Interviewer: The target is a four-helix bundle copper-binding protein from Acidobacteriota: MTIPQNVRQCIEDCLQCYQVCTETSAMCLEMGGKHADPGHLTTMHDCAEICDLAAGFMSRSSEFGSELCGLCAEICRRCSESCRELAADGEFMQRCADVCEHCAESCEAISGKRRRAA

The starting minibinder is: MRDRRRDRDADRIARIAEQIKERFREFRDSRNDDTEFDDAFRALERIVERIMSRGLFRRFFRRS

A model of the two together, with the target as the first chain:
């Protein structure tokens, strides 16, 4: 069985995003202060959870993979924005934002649906 | 402005997650299956609860 290349790329992007969000949230908790803001940490947790879930469904060729990708893209964009707003002075925060944004783009391409006509 | 936009985004995400949960429930009923969908269902519930808890907390303590 062969997974299409665009789906394989999206799976890899989701797994990387899961790993980066999980590692980055642990670093944020250790740093404390504004990095340990509950809203920020929760956003990263949500992103990691949905990415792990979406990657699993795509790996099994589930018909629900594209729907989960749609939700994943929304949550990843929210996480990317949170990372960019919180601190521009940390390389790991910027990397997390970039990874989340890239993952959101990959997931949108897989979902195949426009959220709106405009 | 930022708080309102985030609240609207959170409400939208919660609605999408609830729609997916409903489809999982319908699919599971038709197939009498499976723990995979139970785990997915619970993951979506956790996400919605965390998003909605922050919204309720913010609205409750907007101006004391």
């Amino acid at each position: 069985m062969t997974i299409p290349q665009n789906v394989r790329q999206c799976i890899e992007d989701c797994l990387q995003c899961y790993q980066v969000c999980t590692e980055t949230s642990a670093m944020c908790l250790e740093m404390g202060g504004k990095h340990a803001d509950p809203g920020h940490l929760t956003t990263m947790h949500d992103c990691a959870e949905i990415c792990d879930l979406a990657a699993g469904f795509m790996s099994r060729s589930s018909e629900f993979g594209s729907e989960l990708c749609g939700l994943c893209a929304e949550i990843c964009r929210r996480c990317s924005e949170s990372c960019r707003e919180l601190a521009a002075d940390g390389e790991f925060m910027q990397r997390c934002a970039d990874v989340c944004e890239h993952c959101a783009e990959s997931c949108e391409a897989i979902s195949g649906k426009r959220r709106r006509a405009a | 402005m930022r708080d309102r936009r985030r609240d609207r985004d959170a409400d939208r995400i919660a609605r999408i997650a609830e729609q997916i949960k409903e489809r999982f429930r319908e699919f599971r009923d038709s197939r009498n299956d499976d723990t995979e969908f139970d785990d997915a269902f619970r993951a979506l519930e956790r996400i919605v609860e965390r998003i909605m808890s922050r919204g309720l907390f913010r609205r409750f303590f907007r101006r004391s």

Designer: All structures and binding changes here are computed, not measured.

Interviewer: The first mutant is R6Y/R46E/I47Y/R50Q. Binder R6 contacts target R78 and E85, and I47 rests on target D46 and I75. Binder R46 pairs with target E49, and R50 with target D46 and E49. Which way does binding move?

Designer: Sharply down in the prediction, with no reliable pose. Losing salt bridges and adding an acid beside an acidic patch could both hurt, but no single substitution can be blamed.

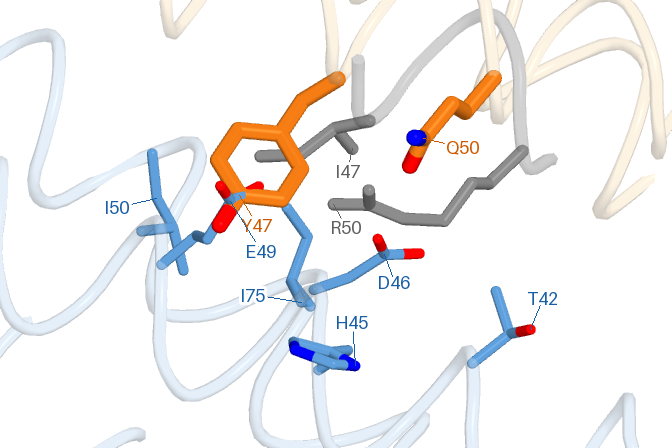
I47Y and R50Q overlaid near target D46, E49 and I75, with old side chains gray, new ones orange and target residues blue. The close-ups each come from a single predicted structure, whose polar contacts are dashed; only those that persist from model to model count as bonds in the text.

Interviewer: Binder I20 lies against target E67, L68 and L71. How does I20Q change engagement?

Designer: It is predicted to weaken greatly, leaving no dependable pose. A polar amide probably suits those leucines poorly.

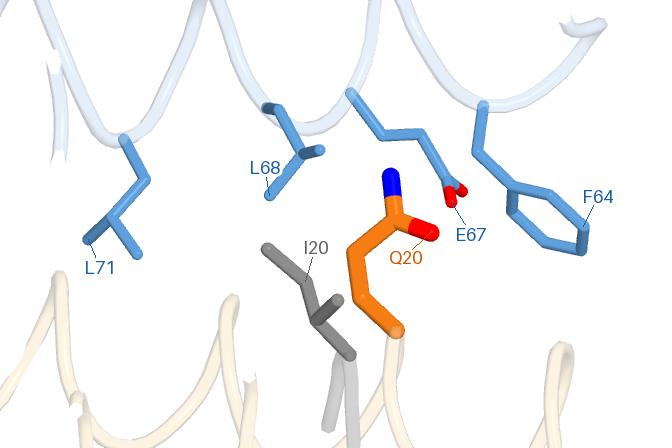
I20Q overlaid near target E67, L68 and L71.

Interviewer: Binder R23 leans on target F64 and forms a salt bridge with target E67. Is R23L a gain or a loss?

Designer: A predicted loss, and the placement becomes uncertain. Leucine is nonpolar but presumably cannot replace arginine's reach and charge.

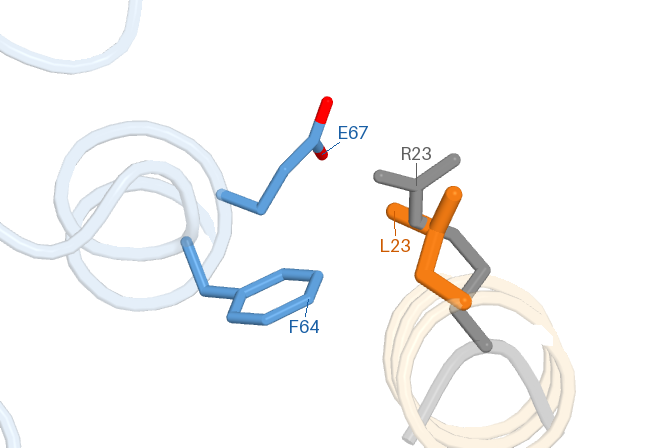
R23L with target F64 and E67.

Interviewer: In A10D/E36H, binder A10 grazes target R78, and binder E36 pairs with target R60. Should this keep, gain or lose binding?

Designer: It is expected to gain a great deal, and becomes the best design so far. D10 forms a salt bridge with target R78, which binder R6 and I13 now also lean on. H36 stays against target R60 without the bridge. The new charge pair may drive the gain, though neither substitution appears alone.

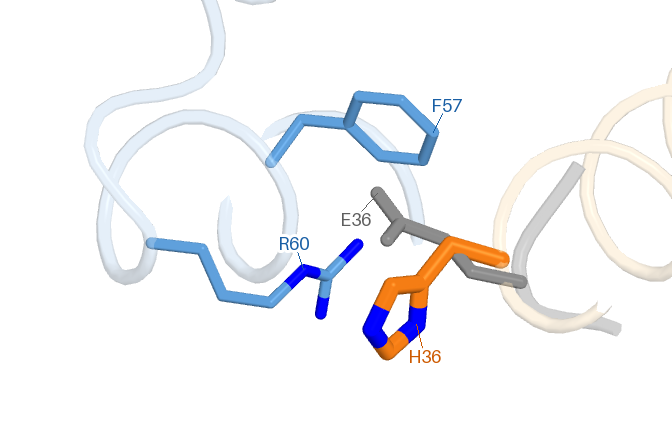
E36H with target F57 and R60.

Interviewer: Binder I13 sits on target E74, I75 and R78, and binder A17 on target L71. True or false: I13G/A17S strengthens binding.

Designer: False; predicted binding is far weaker, with no trustworthy pose. Nonpolar contact is probably lost, and glycine may also loosen the first helix.

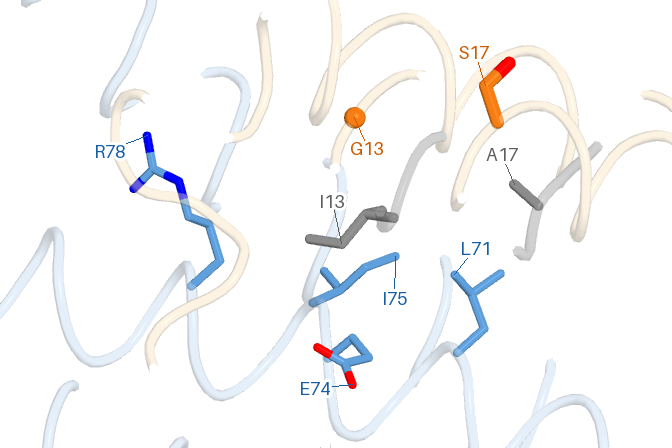
I13G and A17S overlaid near target L71, E74, I75 and R78.

Interviewer: Binder D9 sits near a like charge, target E81. Which direction does D9S take binding?

Designer: Essentially neither, by prediction, so it is not kept. Serine just brushes target R78. The repulsion it removes apparently costs little.

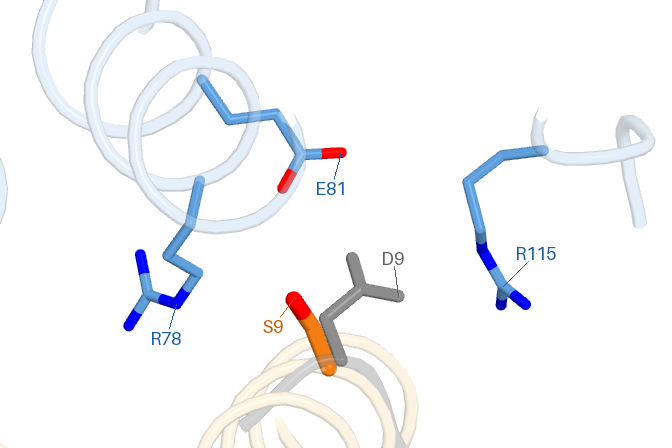
D9S with target R78, E81 and R115.

Interviewer: Binder I47 now nestles against target D46, I50 and I75. What does I47L do to engagement?

Designer: It weakens it in the model. Leucine touches target E49 and I50, leaving D46 and I75. Contacts shift elsewhere too, with binder L-shaped packing in neither direction proven decisive, though binder A17 loses target L71. Isoleucine's branching seems to fit better.

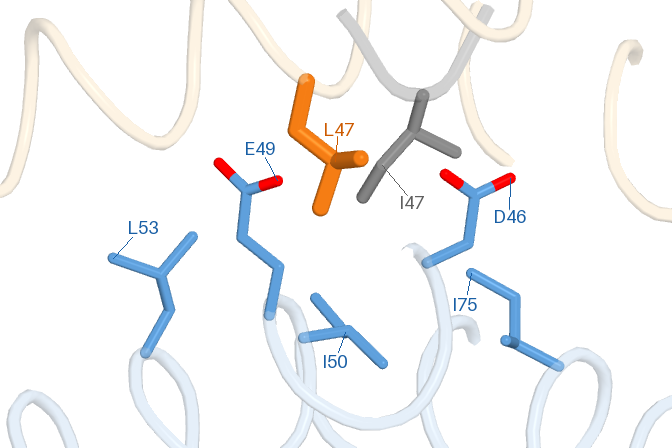
I47L with target D46, E49, I50 and I75.

Interviewer: Binder R6 pairs with target E85 but lies against the like-charged target R78. Is R6M a gain or a loss?

Designer: A predicted wash, and not carried forward. Methionine still rests on target R78. Losing the attraction and the repulsion together may cancel out.

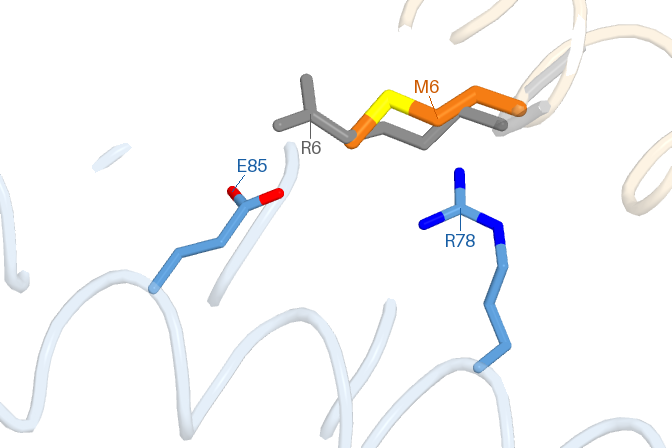
R6M with target R78 and E85.

Interviewer: Next is R5K/I13F/I16L/I20N. Binder R5 pairs with target E81, while the isoleucines line the target's surface from E67 to R78. Is binding kept, gained or lost?

Designer: Much is likely to be lost, and no convincing pose emerges. N20 echoes the polar Q20, though crowding by F13 could also contribute.

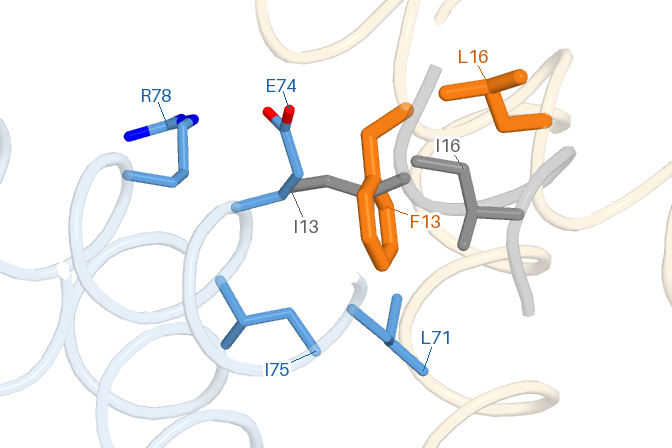
I13F and I16L overlaid near target L71, E74, I75 and R78.

Interviewer: Binder F24 contacts target F57, F64 and L68. True or false: F24L strengthens binding.

Designer: True, predicted binding improves, making this the best design so far. Leucine retains only target F64, so the contacts don't explain the gain. Perhaps a smaller side chain lets the helices settle more comfortably.

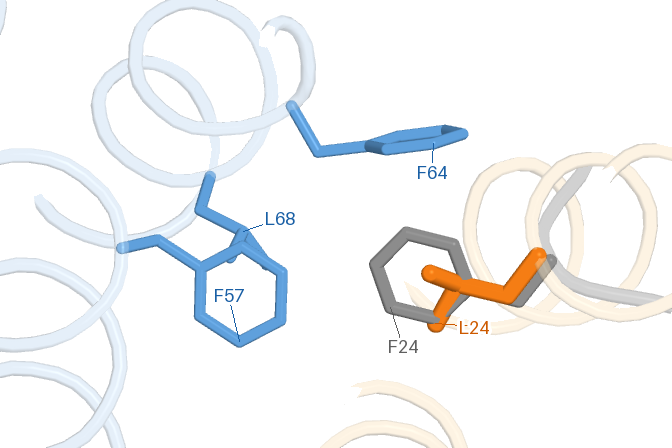
F24L with target F57, F64 and L68.

Interviewer: Binder A17 touches target L71, and binder F27 touches target E63 and F64. Where does A17F/F27M send binding?

Designer: Downward, in the prediction. M27 keeps target F64, but F17 scarcely meets target L71, and binder I13 slips off target I75 and R78. The added bulk may displace the helix, although the substitutions are not separated.

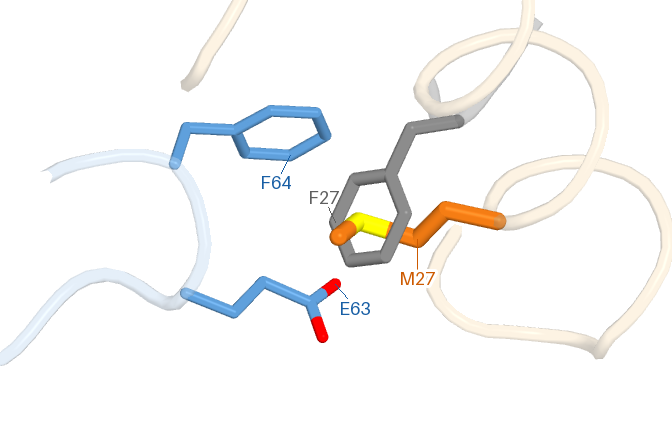
F27M with target E63 and F64.

Interviewer: Now R5E/R6K/D9S/I16M. Binder R5 pairs with target E81, and D9 sits near that same acid. Binder R6 contacts target R78 and E85, and I16 target L71 and E74. How does engagement change?

Designer: It is predicted to strengthen, and all four substitutions join the best design so far. K6 keeps the bridge to target E85 without the close charge conflict with R78. M16 keeps isoleucine's partners, S9 skims target R78, and E5 makes no lasting contact. Eased repulsion might help, but D9S alone changed little, and the credit is unresolved.

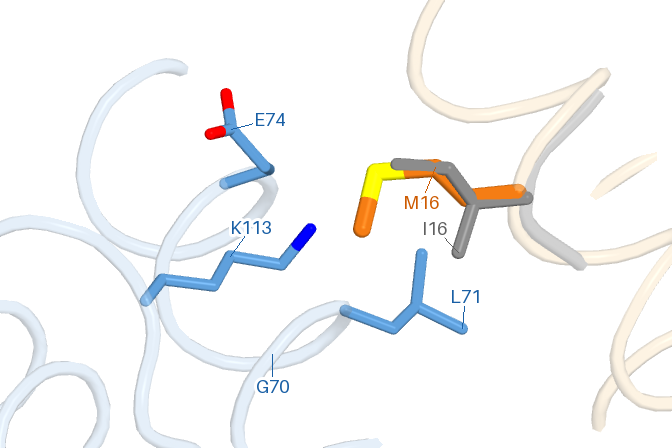
I16M with target G70, L71, E74 and K113.

Interviewer: In R23L/R58I, binder R23 holds target F64 and E67, while binder R58 is near the like-charged target R78. Gain or loss?

Designer: A large predicted loss. The pose shifts, and neither new residue holds on to the target. R23L already hurt alone, so it probably contributes.

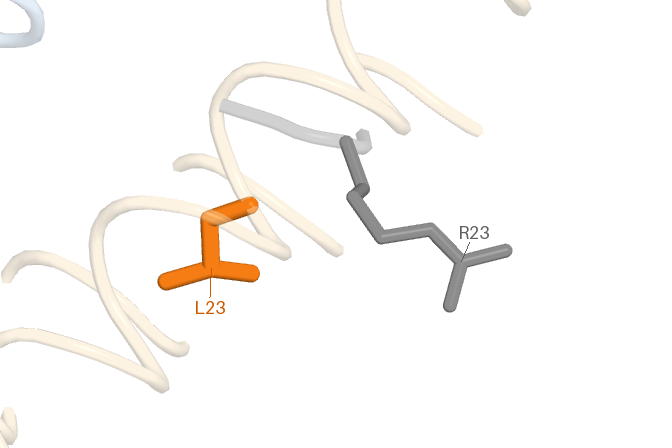
R23L, with the old binder overlaid on the new pose and no target residue near enough to draw.

Interviewer: Consider I20F/L24M/F37Y/I47F. Binder I20 meets target E67, L68 and L71; L24 meets target F64; F37 meets target F57 and F64; and I47 meets target D46, I50 and I75. Does it keep, gain or lose binding?

Designer: It likely loses binding. F47 reaches further, to target E49 and L53, and F20 trades target L71 for F64. But M24 hardly reaches target F64, and binder Y37 and H36 disengage. The larger rings may upset the fit.

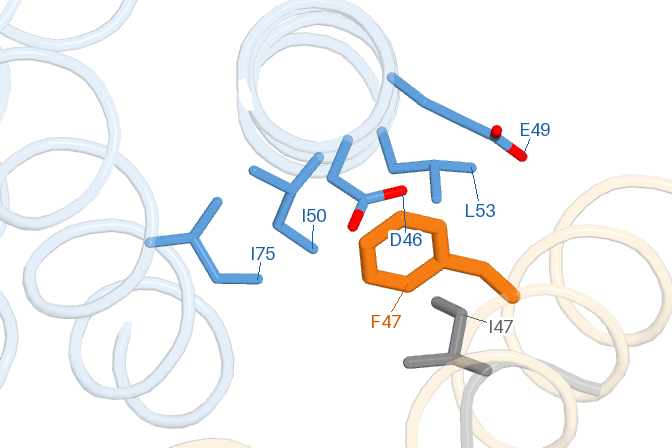
I47F near target D46, I50, L53 and I75, with the old binder overlaid.

Interviewer: Binder A14 has no stable target contact, and binder A40 sits against target L53 and F57. True or false: A14I/A40G strengthens binding.

Designer: False; the model has it weakening. I14 makes no lasting contact either, G40 only grazes the target, and binder H36 loses target F57 and R60. Alanine's methyl group may be a useful filler here.

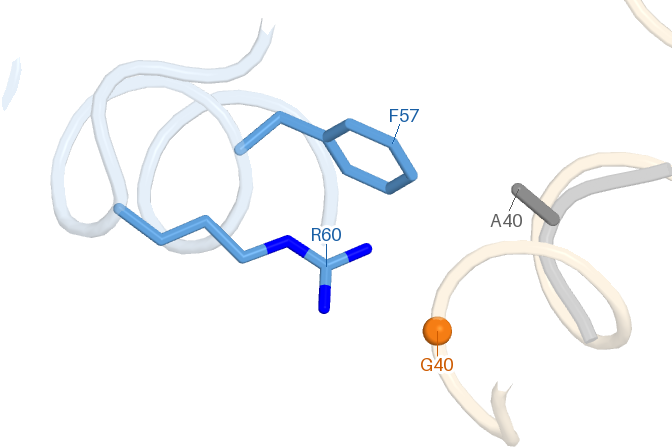
A40G near target F57 and R60, with the old binder overlaid.

Interviewer: In R4D/R12E/F37L/A40G, binder R4 has no steady partner, R12 pairs with target E74, F37 rests on target F57 and F64, and A40 on target L53 and F57. Which way does binding go?

Designer: Steeply downward, as computed. D4, E12 and L37 have no steady partners, and G40 makes only glancing contact. Losing both a salt bridge and nonpolar packing plausibly adds up.

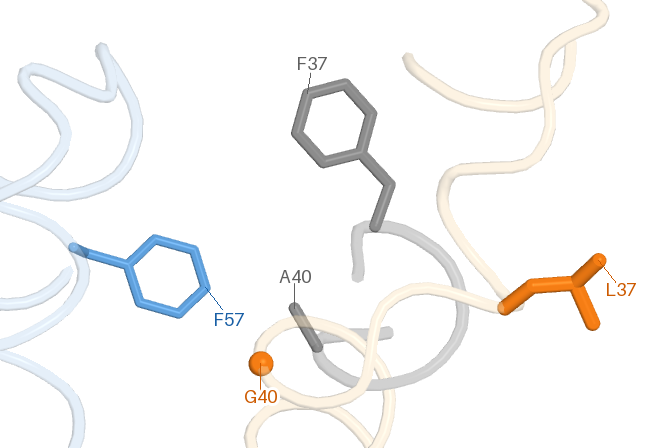
A40G and F37L near target F57, with the old binder overlaid.

Interviewer: Binder Q19 makes no sustained contact with the target. How does Q19A affect engagement?

Designer: The prediction is about the same, so glutamine stays. Alanine also sits clear of the target, which probably explains the indifference.

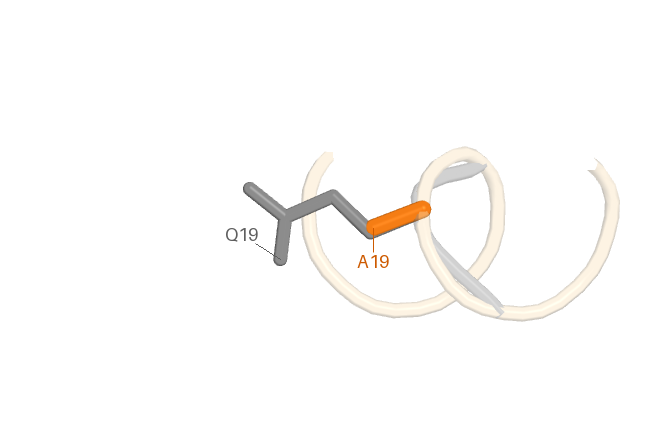
Q19A, with no target residue near enough to draw.

Interviewer: Binder A40 still sits against target L53 and F57. Is A40S a gain or a loss?

Designer: A predicted loss. Serine keeps target F57 and hydrogen-bonds to target R60, but leaves L53, while binder F37 comes off target F57 and F64. The new bond apparently cannot make up for the disturbed nonpolar packing.

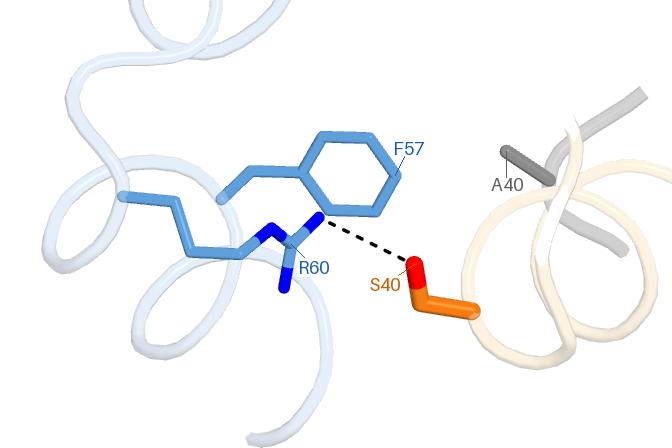
A40S near target F57 and R60, with the old binder overlaid.

Interviewer: Binder R54 lies on target G39 and T43, hydrogen-bonds to T42 and pairs with D46, but is near target R78. Should R54L keep, gain or lose binding?

Designer: It is expected to lose a lot. Leucine only rests on target G39 and T42. Arginine's polar bonds seem to be worth much more than its repulsion costs.

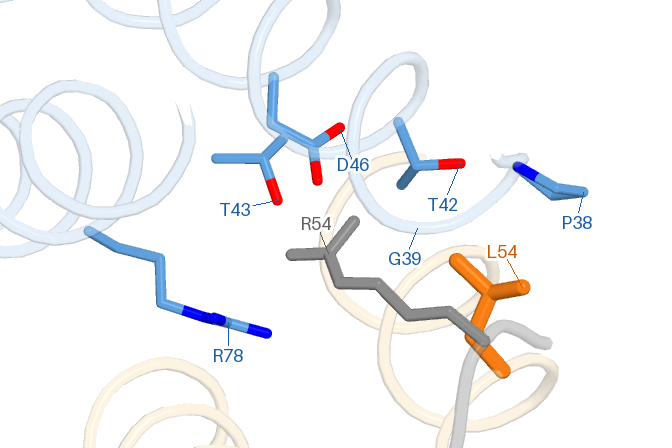
R54L with target G39, T42, T43, D46 and R78.

Interviewer: Which design comes out best overall?

Designer: The one carrying R5E/R6K/D9S/A10D/I16M/F24L/E36H. It has a confident modelled interface and is predicted to bind far better than the starting design.

Its sequence is: MRDREKDRSDDRIARMAEQIKERLREFRDSRNDDTHFDDAFRALERIVERIMSRGLFRRFFRRS

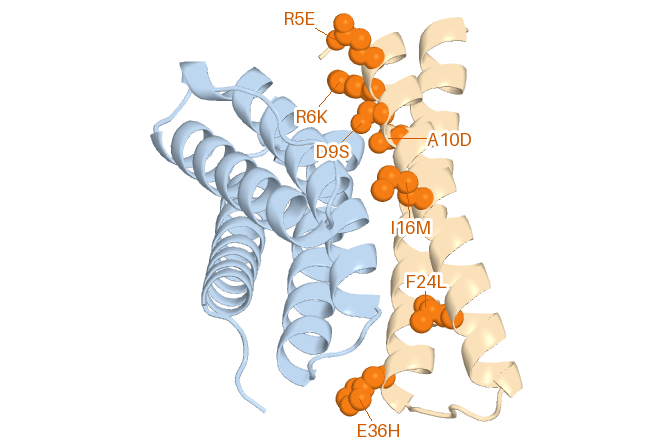
The final complex, with the target pale blue, the binder pale orange and side chains that differ from the start as orange spheres.

Interviewer: What does this target want from a binder?

Designer: The predictions favor a closely fitted nonpolar center bordered by charge pairs. On the binder's first helix, I13, M16 and I20 cover target L68, L71 and I75, and leucine at 24 suits target F64 better than phenylalanine. On the second, F37 and a small, nonpolar A40 cover target F57, while I47 fits target I50 and I75.

Around these, they favor binder R23 against target E67 and binder R54 against target D46 and T42. Binder R46 and R50 facing target E49, R12 facing target E74, and D10 facing target R78 also look useful, though each changes only alongside other substitutions. Binder positions 6, 9 and 19 tolerate the single substitutions tried.

They argue against polar residues at binder position 20, glycine or serine at 40, and leucine at 23, 47 or 54. Mutants that add aromatic bulk to the center also fare worse, so fit appears to matter more than size.